Researcher: The target is a resolvase/invertase-type recombinase catalytic domain-containing protein from an Actinomycetes bacterium.

Target sequence: MWQAYVRFSSGSTTRADVAEDEEDARKALEDAMNQLKSNGIATVGPSLVVTQDDLEFIKLEQKQQDR

Starting nanobody: QVQLVESGGGLVQPGGSLRLSCAASGFTFSTYSMAWFRQAPGKEREGVSWLDSDGGSTTYVDSVKDRFTISRHNANNTVYLQMNMLKPEDTAIYYCAAAFAFGRPRRPEDYDYWGQGTQVTVSS

Modeller: Every structure and outcome here comes from computational prediction, and none was measured.

Researcher: Numbering sequentially along each chain, the first candidate is S53->K in the binder's CDR2, where serine only grazes target K37. What happens?

Modeller: Predicted affinity decreases, so the starting design remains the parent sequence. No reliable binding pose emerges, possibly because the new lysine repels target K37.

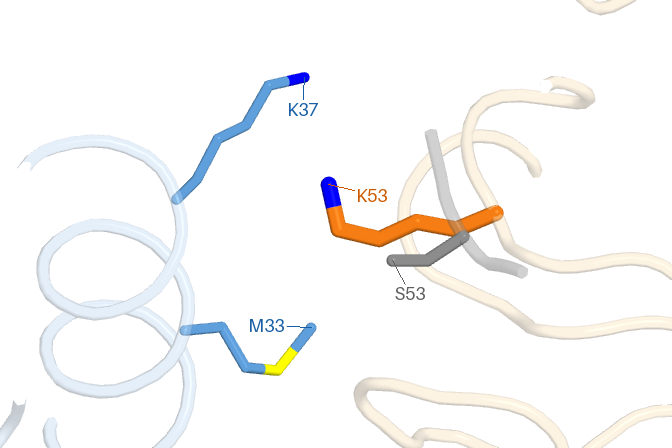
S53->K beside target M33 and K37, with the old side chain gray, the new one orange and target residues blue. Each close-up shows one of several predicted models, with close polar atoms joined by dashes; the discussion ignores those that don't recur across predictions.

Researcher: In CDR1, T31 rests against target E30. What does T31->D do?

Modeller: It is predicted to strengthen binding and joins the parent sequence. The aspartate still lies against target E30, although both are negative, so the contacts don't explain the gain.

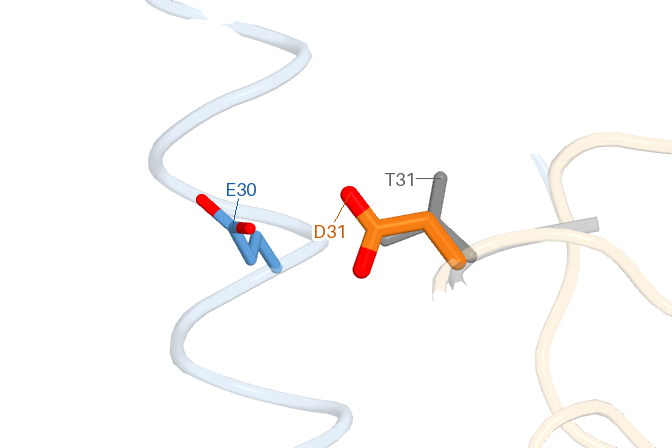
T31->D beside target E30.

Researcher: And D31->K, reversing that charge next to target E30?

Modeller: The modelled interaction gets weaker, and D31 stays. Lysine also touches target E30, as binder F100 now does. Simple charge pairing would suggest the opposite result.

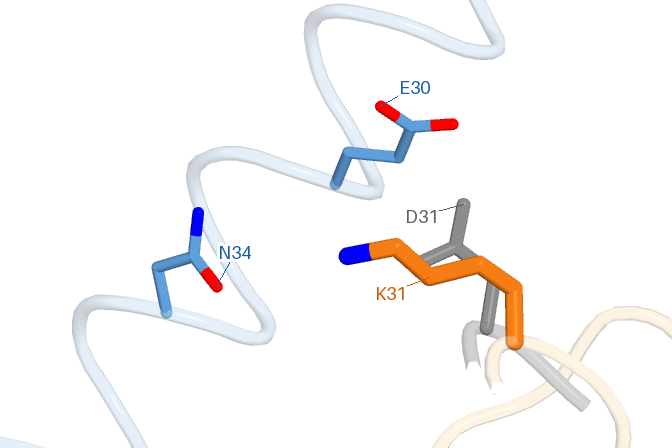
D31->K with target E30 and N34.

Researcher: Next is F102->K + R106->D in CDR3. F102 contacts target M33, L36, Q52, L55 and I58, pairing backbones with I58, while R106 just brushes target E56.

Modeller: Predicted affinity is far lower, and neither edit is kept. The binder cannot be placed with confidence. Putting a charge into a largely hydrophobic patch is a plausible cause, but the edits' effects can't be separated.

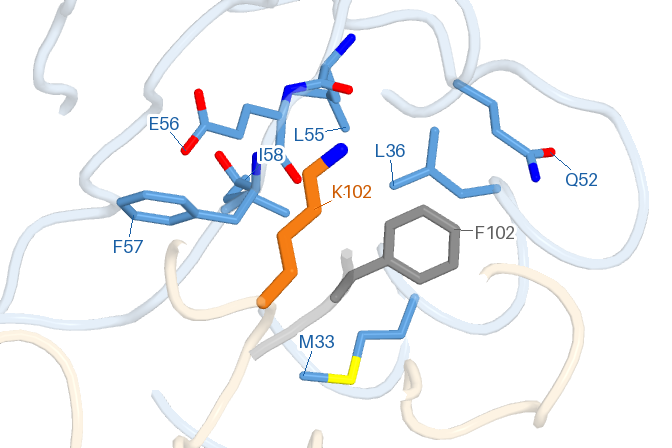
F102->K laid onto the earlier pose, with target M33, L36, Q52, L55 and I58.

Researcher: What about Y32->R in CDR1? The tyrosine hydrogen-bonds to target R26.

Modeller: That is predicted to be very harmful, so Y32 stays. The hydrogen bond gives way to neighboring positive charges, which probably repel. Despite some new contacts elsewhere, binder D31, F100 and F102 each lose packing.

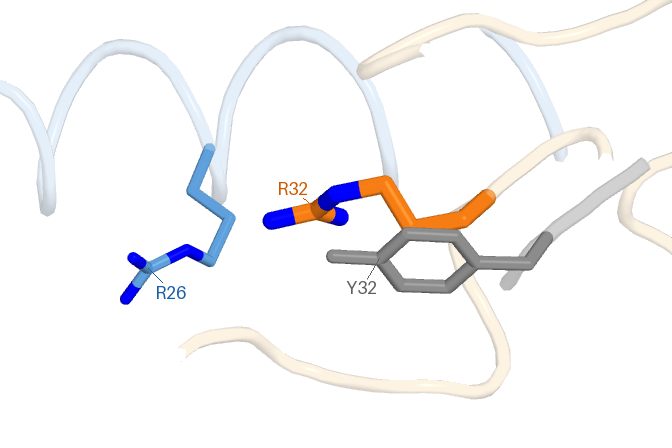
Y32->R beside target R26.

Researcher: F100 in CDR3 lies against target R26, L29, M33 and L60. How does F100->L fare?

Modeller: It is predicted to weaken binding and is dropped. Leucine still reaches target R26 and L60, adding a backbone hydrogen bond to L60, but loses L29 and M33. That bond and new salt bridges elsewhere apparently don't repay the lost packing.

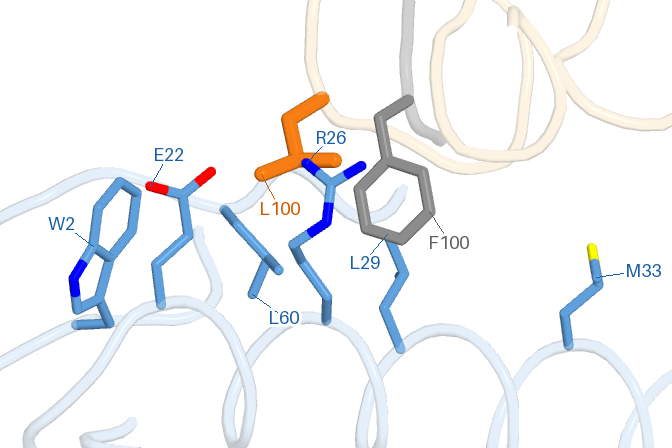
F100->L among target R26, L29, M33 and L60.

Researcher: And F100->R, replacing the same ring against target R26, L29, M33 and L60?

Modeller: Predicted affinity increases, and this becomes the parent sequence. Arginine forms a salt bridge with target E22, though it sits near positive R26. The pose shifts: binder D54 pairs with target K37, and binder F102 gains target L29 and E30 while leaving L36. Binder D31 loses its packing and Y32 its hydrogen bond. The new salt bridges probably outweigh these losses.

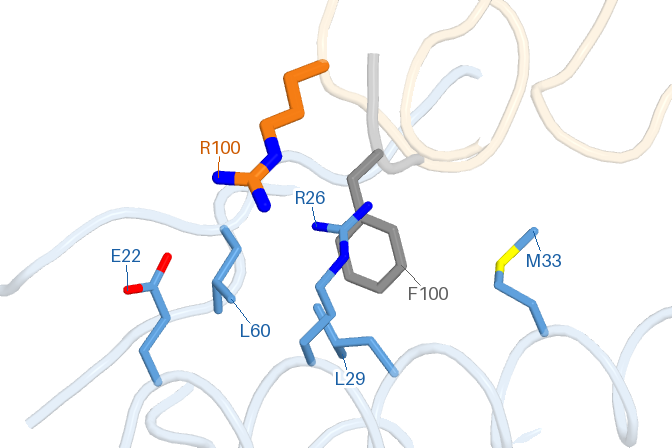
F100->R among target E22, R26, L29, M33 and L60.

Researcher: Now D54->N + P105->E. D54 in CDR2 has that bridge to target K37, and P105 in CDR3 leans on target F57.

Modeller: The modelled interaction gets much weaker, so both are discarded. There is no dependable pose to inspect. Asparagine lacks the bridge's charge and glutamate lacks proline's rigid ring, so either could be responsible.

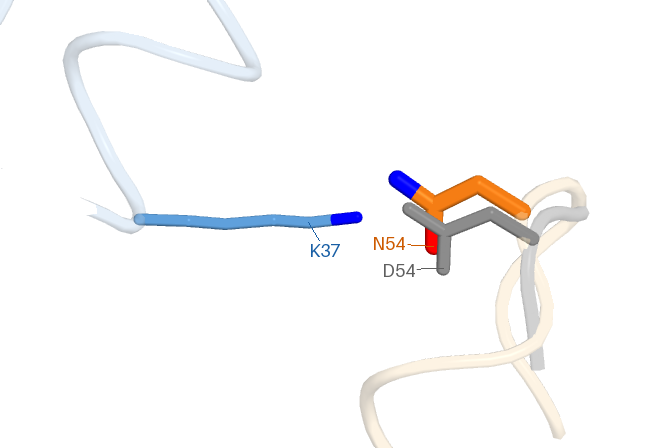
D54->N laid onto the earlier pose, beside target K37.

Researcher: R107 in CDR3 presses against target R7 despite their like charges. What does R107->L do?

Modeller: Predicted affinity is lower, leaving the parent sequence unchanged. Leucine hardly reaches target R7, so the lost contact may matter more than the relieved repulsion.

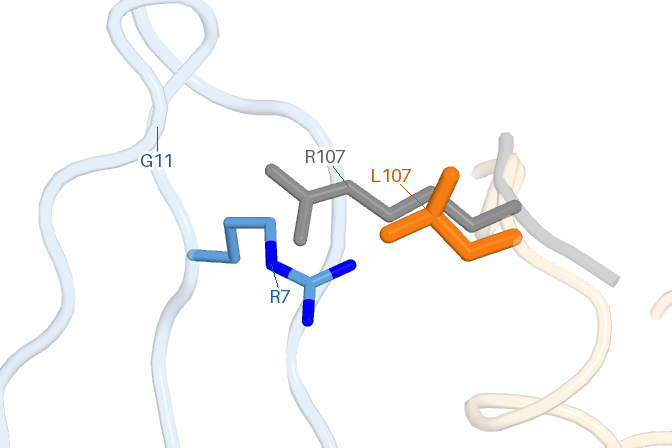
R107->L with target R7 and G11.

Researcher: And R107->P, at the same spot against target R7?

Modeller: It is predicted to weaken binding greatly and is set aside. The pose is uncertain. Proline is short and restricts the backbone, which might distort the loop.

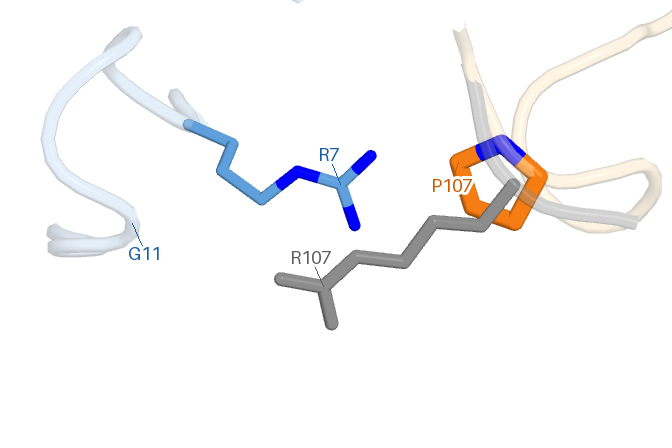
R107->P with target R7 and G11.

Researcher: The next candidate is S57->R + A99->F. S57 in CDR2 has no consistent target contact, and A99 in CDR3 skims target K59.

Modeller: Predicted affinity decreases sharply, and neither carries forward. The arginine meets target M33 and K37 and hydrogen-bonds to N34, while the phenylalanine finds no lasting partner. However, binder D110 and D112 lose their bonds to target K59, and binder R107 its packing on target R7. The pair may disturb how CDR3 sits.

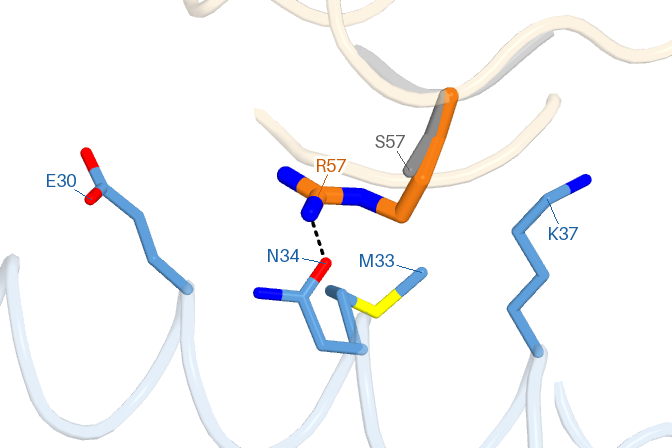
S57->R with target E30, M33, N34 and K37, the old binder laid onto the new pose.

Researcher: What about R107->T, replacing the arginine that lies against target R7 with something small and polar?

Modeller: The modelled interaction gets far weaker, so R107 remains. No trustworthy pose appears. Threonine may be too short or may suit the loop poorly.

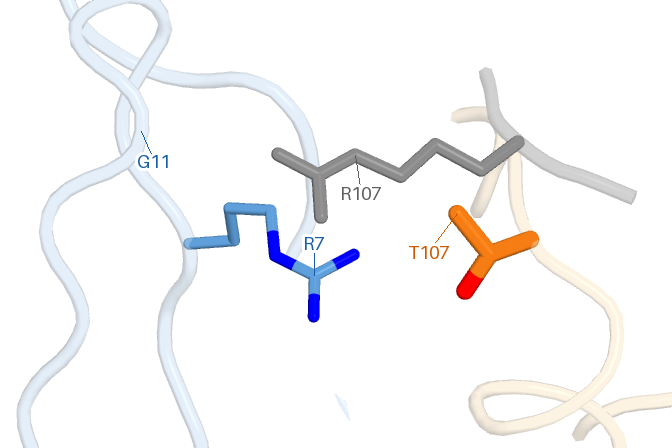
R107->T with target R7 and G11.

Researcher: Then R107->Y + D110->E? Both positions contact target R7, D110 through a salt bridge. This CDR3 aspartate also touches target F57, sits near E56 and makes a backbone hydrogen bond to K59.

Modeller: Together they are predicted to be very harmful and are not kept. Tyrosine still touches target R7, and glutamate preserves the aspartate's bonds. Binder R106 gains a bridge to target E56, while binder F102 trades packing on target L29, E30 and I58 for L36 and L55. That rearrangement might be costly, but neither edit can be singled out.

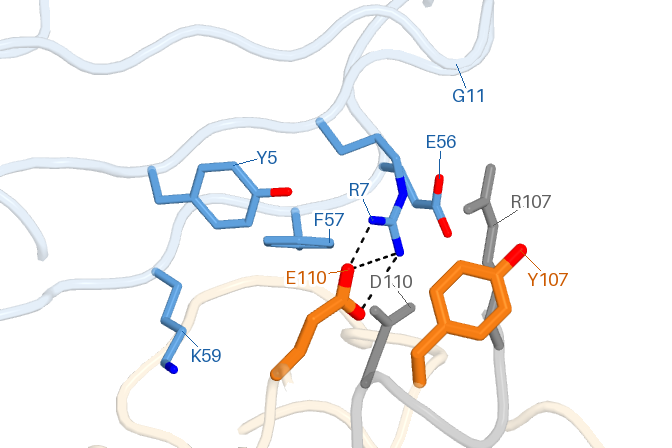
R107->Y + D110->E with target R7, E56, F57 and K59.

Researcher: Binder F102 currently contacts target R26, L29, E30, M33 and I58. What happens with F102->E?

Modeller: Predicted affinity is lower, so F102 stays. Glutamate keeps target L29, M33 and the backbone bond to I58, but loses the other packing. A charged group probably covers this surface less well than an aromatic ring.

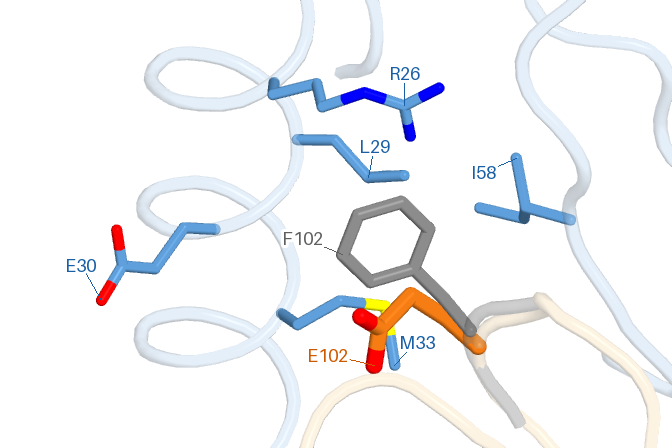
F102->E among target R26, L29, E30, M33 and I58.

Researcher: How about A101->V + G103->R in CDR3? A101 rests on target K59, and G103 only grazes target M33, E56 and F57.

Modeller: The modelled interaction gets stronger, and both enter the parent sequence. Valine touches target F57 as well as K59. Arginine lies along target M33, L36, L55 and F57 and hydrogen-bonds to the backbones of Q52 and L55. Binder R107 loses its packing and D110 its bond to target K59, but filling the space probably compensates. Each edit's share is unknown.

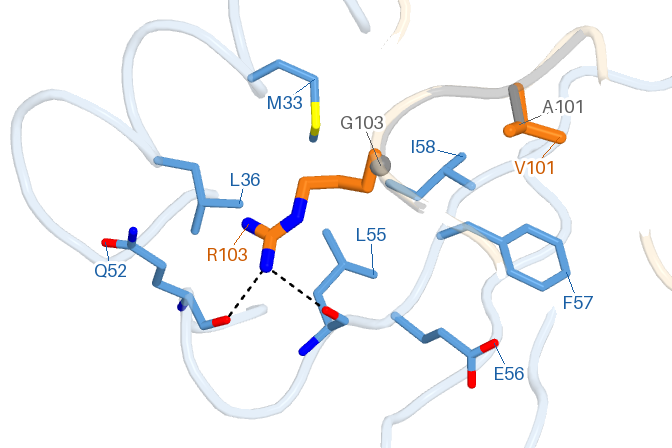
A101->V + G103->R with target M33, L36, Q52, L55 and F57.

Researcher: And R103->V, replacing the arginine that makes those contacts?

Modeller: Predicted affinity decreases steeply, so R103 is retained. No convincing pose is found. Valine presumably lacks the reach, and its side chain cannot donate hydrogen bonds.

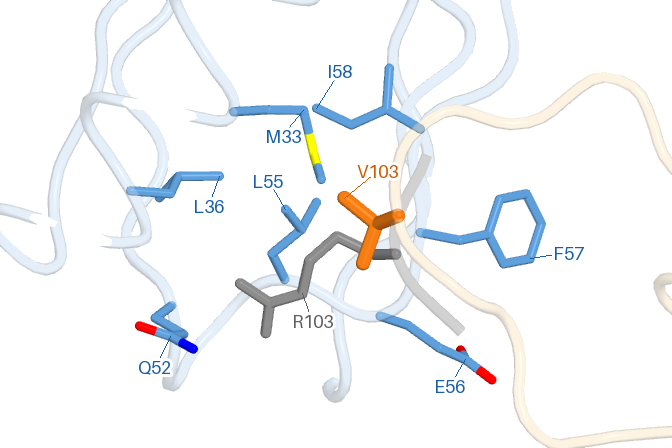
R103->V with target M33, L36, Q52, L55 and F57.

Researcher: Which design is best overall?

Modeller: The one carrying T31->D + F100->R + A101->V + G103->R, whose predicted affinity is far higher than the starting nanobody's.

Final sequence: QVQLVESGGGLVQPGGSLRLSCAASGFTFSDYSMAWFRQAPGKEREGVSWLDSDGGSTTYVDSVKDRFTISRHNANNTVYLQMNMLKPEDTAIYYCAAARVFRRPRRPEDYDYWGQGTQVTVSS

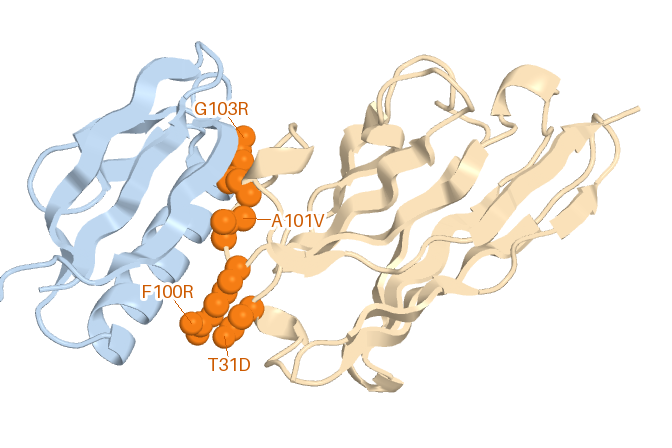
The final complex, with the target pale blue, the binder pale orange and side chains that differ from the start as orange spheres.

Researcher: So what does this target want from a binder?

Modeller: The predictions favor a CDR3 that pairs with the target's strand, through backbone bonds from binder F102 and R104 to target I58 and E56, while covering the neighboring helix. They favor an aromatic ring at binder position 102 against target L29 and M33, and a long hydrogen-bond donor at binder position 103. Compact, nonpolar V101 and P105 on the binder meet target F57. Around this core, binder R100, D54 and D110 offer opposite charges to target E22, K37 and R7, respectively.

They disfavor a charge at binder position 102, a positive residue at 32 or 53, and shortening 103 to valine. Charge matching alone is an unreliable guide: binder D31 and R107 are preferred to the alternatives tried, even though each is modelled beside a like charge when compared.